User: Let's work through a nanobody aimed at a single-stranded DNA-binding protein from Azonexaceae. Residue numbers simply count along each chain.
Target sequence: MLKVSVETEVIDLKTGISAKTGKPYNIREQEAWMYGYGRDGQPQKHPQKIKLTLDDEQEKGYPVGQYILDPASIYVDRFGQVAIRARLRVPAAAVPAQPKAA
Starting nanobody: EVQLQASGGGFVQPGGSLRLSCAASGYTVRRKNMGWFRQAPGKEREFVSAILNIGGDETYYADSVKGRFTISRDNSKNTVYLQMNSLRAEDTATYYCAPYRYYPDDDDDYYYYYWGQGTQVTVSS

This is the structural model for those sequences.
């Protein structure tokens, strides 16, 4: 499971017209921090910043909190290639919380 | 279930006008990005117009229809409109409405469009 921390509810709005296609766009982006793995398969010590592009059906961004990368983030594109659009899911209740002195 | 029903098409002479309606059910058009598209026989479906929620409604048009077509919405009726004036033969197509979803950083849109039945517009003498 890839852990993702959302630490701000700020939503960046990007608007314009694509020079590539001439189509207008209005997208919402939210910053998050992903705990990844190195090439050796070991967890990385520090999270890295990622940019979440919110779906239109998602009326609000993600609240501040701890998430995992949703498997639905991974799909097969029209060329038959594996592609990723990051989506977050709240961890299942059966997954232990960080059992720390809290 | 999402349904987007385009209507208001018909036969019209060049220079005439038509108003298309897109009534939505199971989908609220308020504050959503919505678009009109068209497809002529033997051609790919193409972008016509969009209304985007950018702190208020902003409207966009393909160059071929700019100045002649006007997109609008009526949130109380959950409906999007396309007013088409000064119609030309090249505007002949089936017209469709859909949620407008375009991510410019992708090489391809991965969205579904919820395509309903289109409405036929025929412009001919």
């Amino acid at each position: 499971m890839l852990k993702v921390s959302v630490e701000t509810e700020v939503i960046d709005l990007k608007t314009g017209i694509s020079a590539k296609t001439g189509k207008p766009y209005n997208i919402r982006e939210q910053e998050a921090w992903m705990y990844g793995y190195g090439r050796d398969g070991q967890p990385q010590k520090h999270p890295q910043k990622i940019k979440l592009t919110l779906d239109d059906e998602q009326e609000k961004g993600y609240p501040v909190g701890q998430y995992i990368l949703d498997p639905a983030s991974i799909y097969v594109d029209r060329f038959g290639q594996v592609a990723i659009r990051a989506r977050l899911r709240v961890p299942a209740a059966a997954v232990p919380a960080q059992p720390k002195a809290a | 279930e999402v349904q987007l029903q385009a209507s208001g098409g018909g036969f019209v002479q060049p220079g005439g006008s038509l108003r298309l309606s897109c009534a939505a059910s199971g989908y609220t058009v308020r504050r959503k990005n919505m678009g009109w598209f068209r497809q002529a026989p033997g051609k790919e479906r193409e972008f016509v117009s969009a209304i985007l929620n950018i702190g208020g409604d902003e409207t966009y048009y393909a160059d071929s229809v700019k100045g002649r077509f006007t997109i609008s919405r009526d949130n109380s009726k959950n409906t999007v409109y396309l007013q088409m004036n000064s119609l030309r033969a090249e505007d002949t197509a089936t017209y469709y409405c859909a949620p407008y979803r375009y991510y410019p950083d992708d090489d391809d849109d991965y969205y579904y469009y919820y395509w309903g039945q289109g409405t036929q517009v025929t412009v001919s003498s």
How does the starting design sit?

Advisor: Everything here, structures and binding changes alike, is computed by models; none of it has been measured in a laboratory. The nanobody covers a strand surface around the target's P24, Y25, N26 and I27, with charged loops beside it. From CDR2, L52 and I54 rest against this patch, while the backbone of N53 hydrogen-bonds to N26. Framework residues F47 and Y60 also touch P24. CDR3 does much of the rest: Y100 covers P24 and hydrogen-bonds to its backbone, Y102 reaches S18, T21 and K23, Y103 lies against I27, T53 and R85, and P104 touches Y25 and I27. Around the edge, the binder's R31 pairs with E59, R101 with E57, D105 with K14, D106 with R85 and D108 with R78.

User: Take the variant R30S/I54P/Y110D. R30 and Y110 have no steady contact, but I54 sits on T15 and N26. What happens?

Advisor: With R30S/I54P/Y110D, predicted binding is essentially unchanged, so the starting design remains the best design so far. P54 leaves T15 and N26 and touches L13 instead. S30 still contacts nothing steadily, and D110 only grazes R78. One small nonpolar contact probably stands in for another, though three mutations together can hide opposing effects.

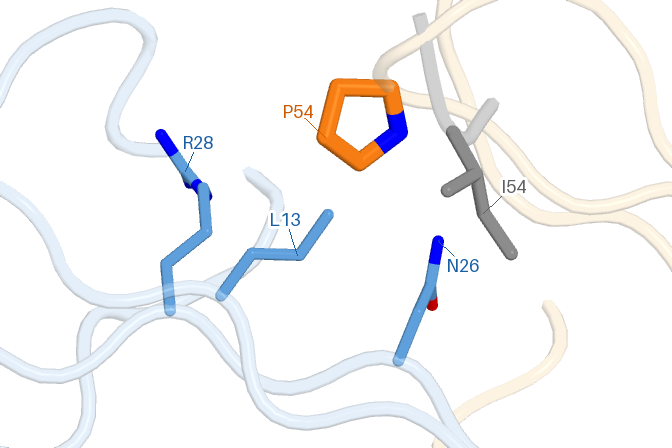
Close-up of I54P with target residues L13, N26 and R28 in blue, the old side chain in gray and the new one in orange; the old binder is laid onto the new pose. In every panel, a dashed line is a polar contact in that particular model; the description keeps to bonds found in a majority of the models.

User: Next, P104S in CDR3, where proline touches Y25 and I27. Does a small polar residue serve there?

Advisor: P104S is computed to be unfavorable, and the mutation is dropped. Proline offers a nonpolar surface to Y25 and I27; serine is smaller and polar, which probably suits them less well. The variant's own contacts are not predicted reliably enough to describe.

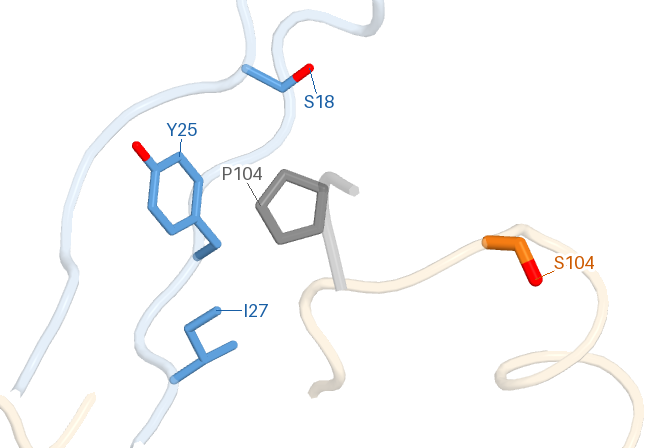
Close-up of P104S beside target residues S18, Y25 and I27, with the variant laid onto the earlier design's pose.

User: What about R31P/L52N/D108E? That touches CDR1, CDR2 and CDR3 at once.

Advisor: The modelled interface of R31P/L52N/D108E deteriorates sharply, so the starting design stays in place. R31 had paired with E59, L52 had covered P24, Y25 and N26, and D108 had paired with R78. P31 cannot carry the lost charge and N52 is far less greasy than leucine, so both are plausible causes. E108 keeps its negative charge, but the three effects can't be separated.

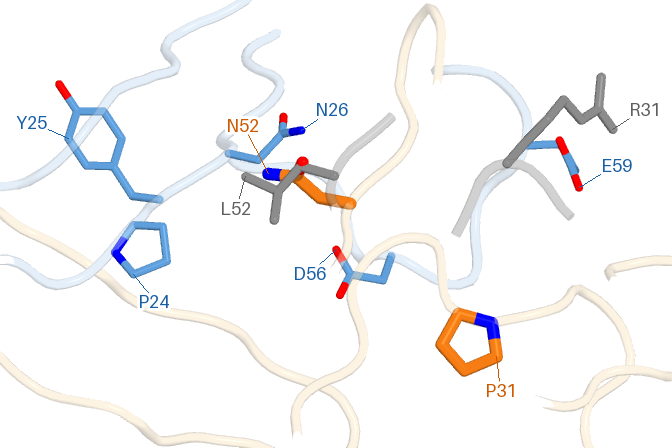
Close-up of L52N and R31P with target residues P24, Y25, N26, D56 and E59.

User: Now Y102D/Y103K/D107T, all in CDR3. The two tyrosines have many contacts, while D107 merely brushes K20.

Advisor: For Y102D/Y103K/D107T, predicted binding is much weaker, and none of the three is kept. Y102 had hydrogen-bonded to S18 and T21 and covered K23 as well; Y103 had lain on I27, T53 and R85. The likely problem is the loss of two aromatic rings, with K103 also bringing positive charge toward R85. The share due to D107T is unknown.

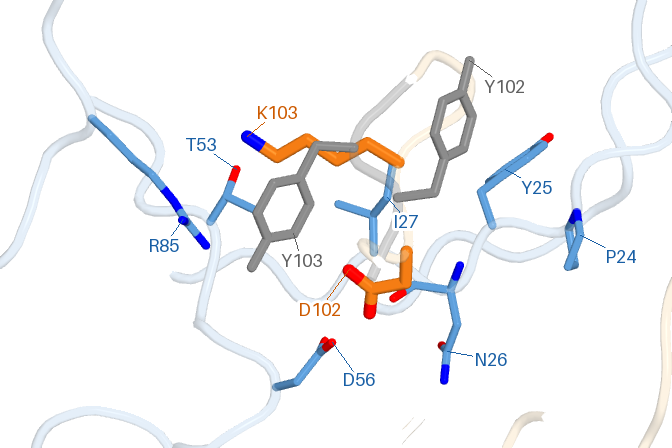
Close-up of Y102D and Y103K with target residues P24, Y25, N26, I27, T53, D56 and R85.

User: Consider P104T/Y114R. Threonine is bulkier than serine, and Y114 lies close to E57.

Advisor: P104T/Y114R is computed to be strongly unfavorable, so both mutations are discarded. T104, like serine, puts a polar group where proline had met Y25 and I27, which may be part of the cause. R114 could in principle attract E57, yet no such pairing is reliably predicted, and the variant doesn't show which mutation does more harm.

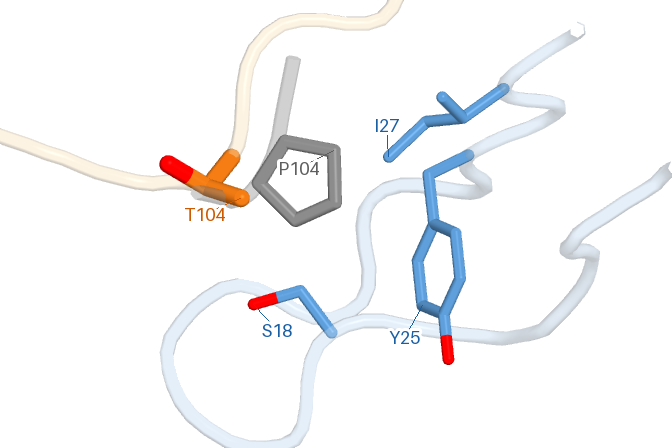
Close-up of P104T with target residues S18, Y25 and I27.

User: How does Y100S/Y110F fare? Y100 holds P24, whereas Y110 has no steady partner.

Advisor: The modelled interface deteriorates badly with Y100S/Y110F, and the best design so far is unchanged. Y100 had both covered P24 and hydrogen-bonded to its backbone. Serine is too small to replace the tyrosine ring, a probable reason for the loss. Y110F removes only a hydroxyl group, but its effect is not isolated.

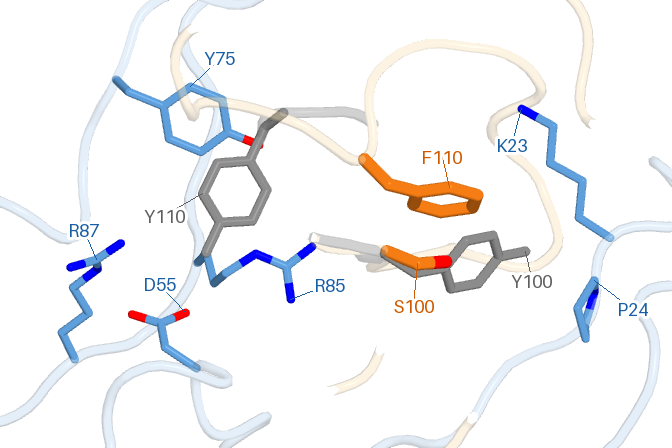
Close-up of Y110F and Y100S near target residues K23, P24, D55, Y75, R85 and R87, with the variant laid onto the earlier design's pose.

User: And Y100D/D107S, which puts an acid at position 100, not far from K23?

Advisor: Predicted binding is again much weaker for Y100D/D107S, and neither mutation carries forward. Any attraction between D100 and K23 evidently does not rescue the variant. Aspartate lacks the aromatic surface that Y100 lays on P24, the likelier explanation, though D107S changes at the same time.

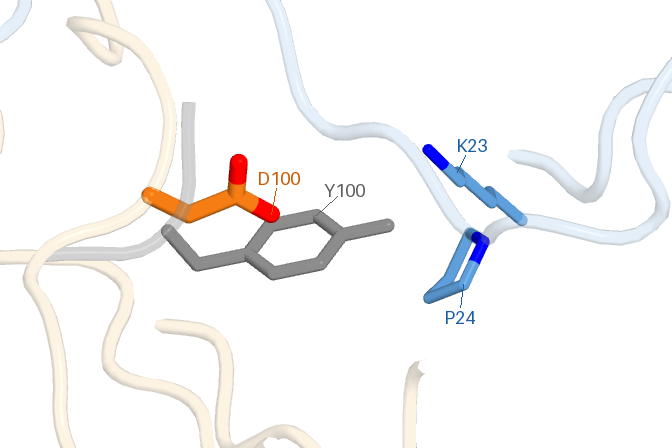
Close-up of Y100D with target residues K23 and P24, with the variant laid onto the earlier design's pose.

User: Try Y111D alone. This CDR3 tyrosine has no steady contact, and arginines are nearby.

Advisor: Y111D leaves predicted binding about level, so tyrosine stays. D111 only skims R78, while its neighbor D108 gains a salt bridge with R85. The added acid suits this basic edge on paper, but the contacts don't explain why that brings no overall gain.

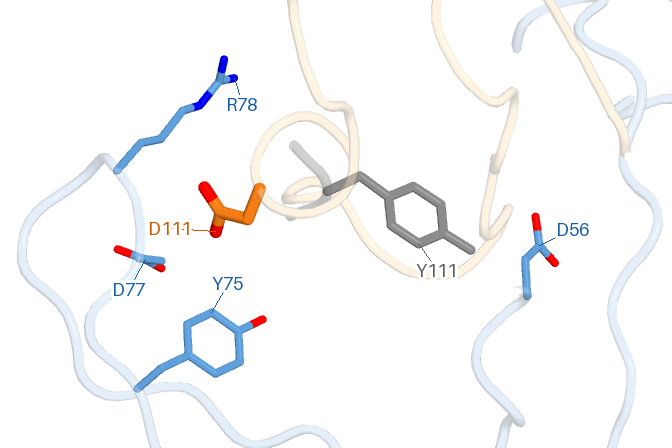
Close-up of Y111D with target residues D56, Y75, D77 and R78.

User: What does N33L/Y110F do? N33, in CDR1, sits lightly against N26 and D56.

Advisor: N33L/Y110F is computed to be highly unfavorable, and the starting design is still the one to beat. Leucine cannot hydrogen-bond through its side chain, so it probably suits the polar pair N26 and D56 poorly. Y110F is present here too, so blame can't be assigned to N33L alone.

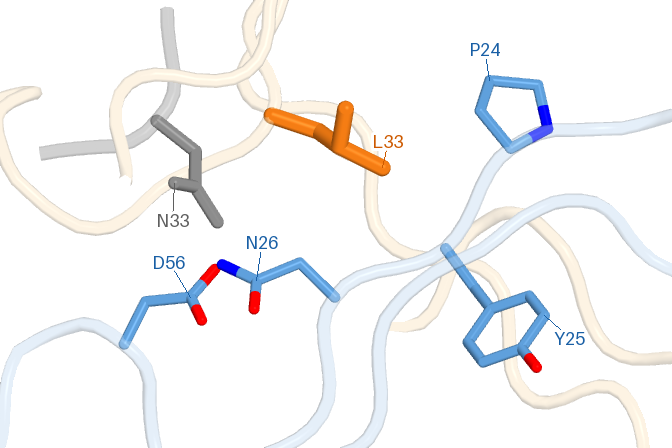
Close-up of N33L with target residues P24, Y25, N26 and D56.

User: Return to CDR2 with I54T, which trades a greasy side chain for a smaller, more polar one.

Advisor: I54T makes no real difference to predicted binding, and isoleucine is retained. T54 still touches N26 but loses T15. That modest change in contact fits a position at the margin, where some variation seems to be tolerated.

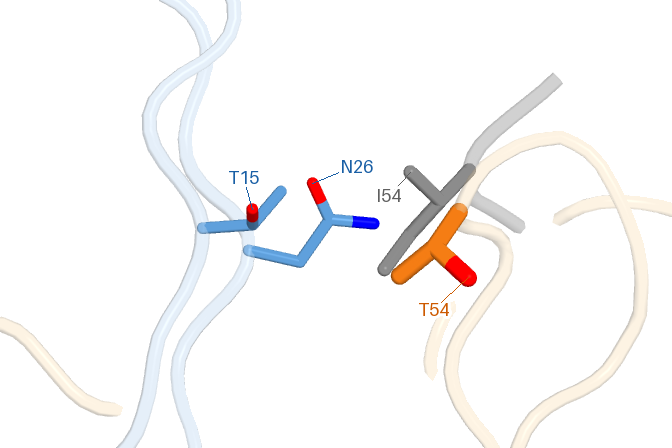
Close-up of I54T with target residues T15 and N26.

User: Y103H keeps an aromatic ring in CDR3 but makes it smaller and more polar. Does it hold on to I27, T53 and R85?

Advisor: Predicted binding is stronger with Y103H, which becomes the best design so far. H103 stays against I27 and T53, gives up R85 and hydrogen-bonds to E29. N33 also settles more fully on N26, with hydrogen bonds to both its side chain and its backbone. Histidine probably works because it keeps a flat ring while adding polarity that suits E29.

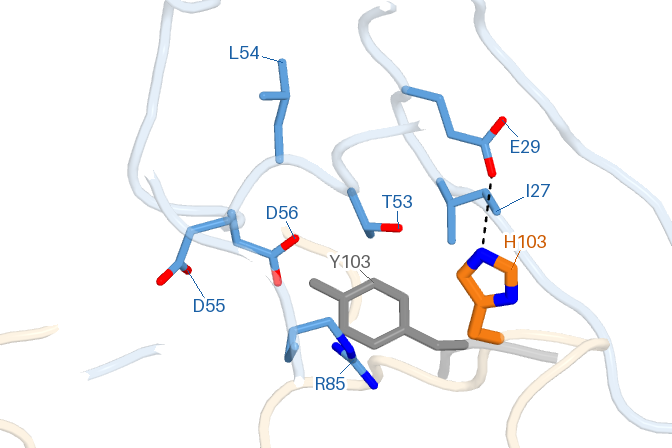
Close-up of Y103H with target residues I27, E29, T53, L54, D55, D56 and R85.

User: With H103 in place, what about N53S in CDR2?

Advisor: With N53S the modelled interface neither improves nor deteriorates noticeably, so N53 stays. The hydrogen bond to N26 comes from the binder's backbone, and S53 preserves it, which likely explains the tolerance. Elsewhere, E44 loses a salt bridge with R78, while R101 moves away from the like-charged R87.

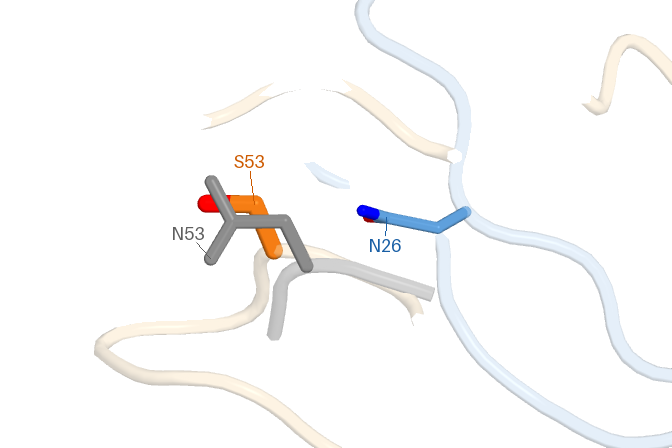
Close-up of N53S with target residue N26.

User: Now N33D/D106Y: an acid arrives in CDR1 and another leaves CDR3, where D106 pairs with R85.

Advisor: N33D/D106Y is computed to be favorable, and both mutations join H103 in the best design so far. D33 keeps its side-chain contact with N26 but loses the bond to N26's backbone. Y106 exchanges the salt bridge for a broad contact with R85, where an aromatic ring can plausibly lie against arginine. Y27 also gains a hydrogen bond to D56, and P104 regains I27. The gain belongs to the pair, not to either mutation by itself.

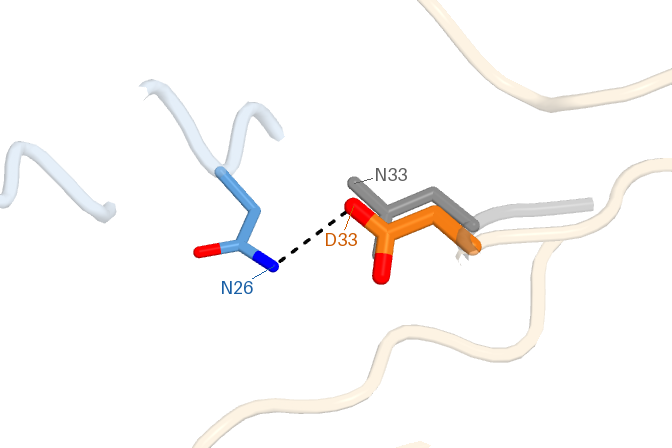
Close-up of N33D with target residue N26.

User: Y27D/D33S changes CDR1 again. Y27 now bonds to D56 and rests on E57, while D33 holds N26.

Advisor: Y27D/D33S weakens predicted binding greatly, and both mutations are rejected. D27 has no steady contact, and S33 loses N26, leaving only a slight touch on D56. R101 also loses its salt bridge with D56, and Y102 loses T21. An acid at position 27 would probably be repelled by D56 and E57, but D33S may contribute as well.

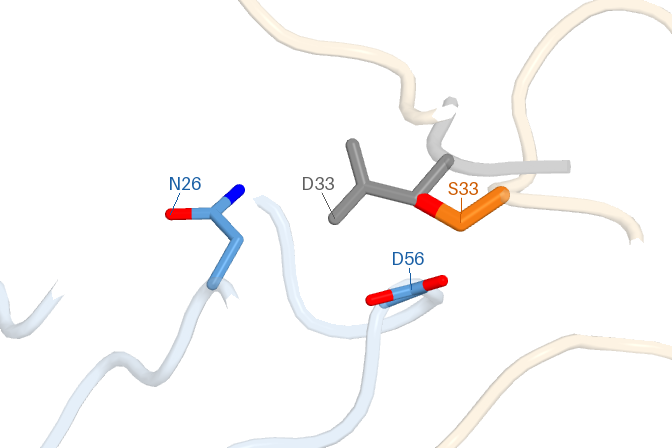
Close-up of D33S with target residues N26 and D56.

User: What of Y111H? In the current design, Y111 lies against Y75 and R85.

Advisor: Y111H comes out about even in predicted binding, so Y111 remains. H111 keeps Y75 but loses R85. The smaller ring may simply reach less of the surface, at no clear cost overall.

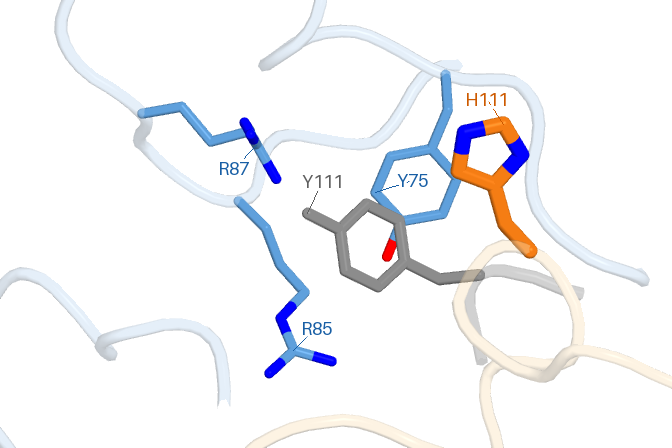
Close-up of Y111H with target residues Y75, R85 and R87.

User: Then I54V/D109P/Y111D, one mutation in CDR2 and two in CDR3?

Advisor: The modelled interface improves with I54V/D109P/Y111D, and all three are carried forward. V54 keeps both T15 and N26. P109 reaches Y75, where D109 had no steady contact, and D111 forms a salt bridge with R85, a natural match of charges. R101 also touches D56 more fully, Y102 adds Y25 and D108 adds R85. The credit is shared, since no variant separates the three in this setting.

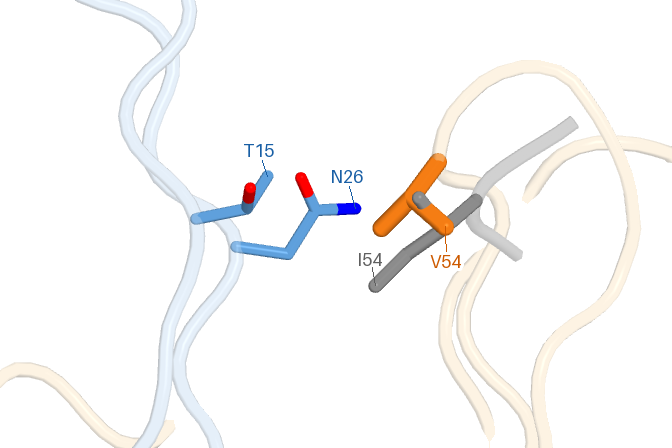
Close-up of I54V with target residues T15 and N26.

User: Which design stands at the end, and how does it compare with the start?

Advisor: That variant is the overall best, with predicted binding far stronger than the starting design's. It carries N33D, I54V, Y103H, D106Y, D109P and Y111D.
Final nanobody: EVQLQASGGGFVQPGGSLRLSCAASGYTVRRKDMGWFRQAPGKEREFVSAILNVGGDETYYADSVKGRFTISRDNSKNTVYLQMNSLRAEDTATYYCAPYRYHPDYDDPYDYYYWGQGTQVTVSS

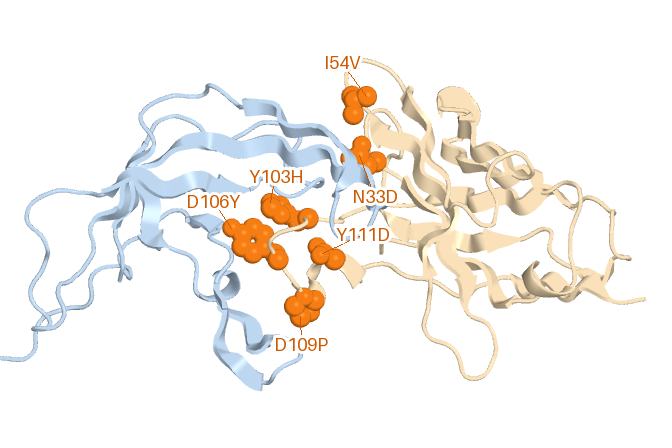
The whole final complex, with the target in pale blue, the binder in pale orange and the side chains that differ from the start as orange spheres.

User: So what does this target want from a binder?

Advisor: The predictions favor a nonpolar and aromatic center with matched charges around it. At position 100, tyrosine serves P24 well; both variants that replace it fare much worse, though each carries a second mutation. Proline at 104 suits Y25 and I27: serine alone is unfavorable, and threonine fails in a pair. Y102 and L52 look valuable too, but they are tested only in groups. At 103, histidine is favored on its own, while lysine appears in a failing trio.

Near N26, position 33 seems to want a polar side chain that can hydrogen-bond. Aspartate belongs to a favorable pair, whereas leucine and serine occur in unfavorable ones. Position 53 tolerates serine because its backbone makes the contact, and position 54 accepts several small or nonpolar side chains.

Toward R85, acids and aromatic rings both find a place: Y106, D108 and D111 all meet it in the final design. Context matters, since Y111D is neutral alone at first and favorable later alongside I54V and D109P. Beside D56 and E57, the predictions favor R101 and tyrosines at 27 and 114. It seems wise to avoid adding acids there, shrinking the residues that cover P24, or placing polar groups against Y25 and I27.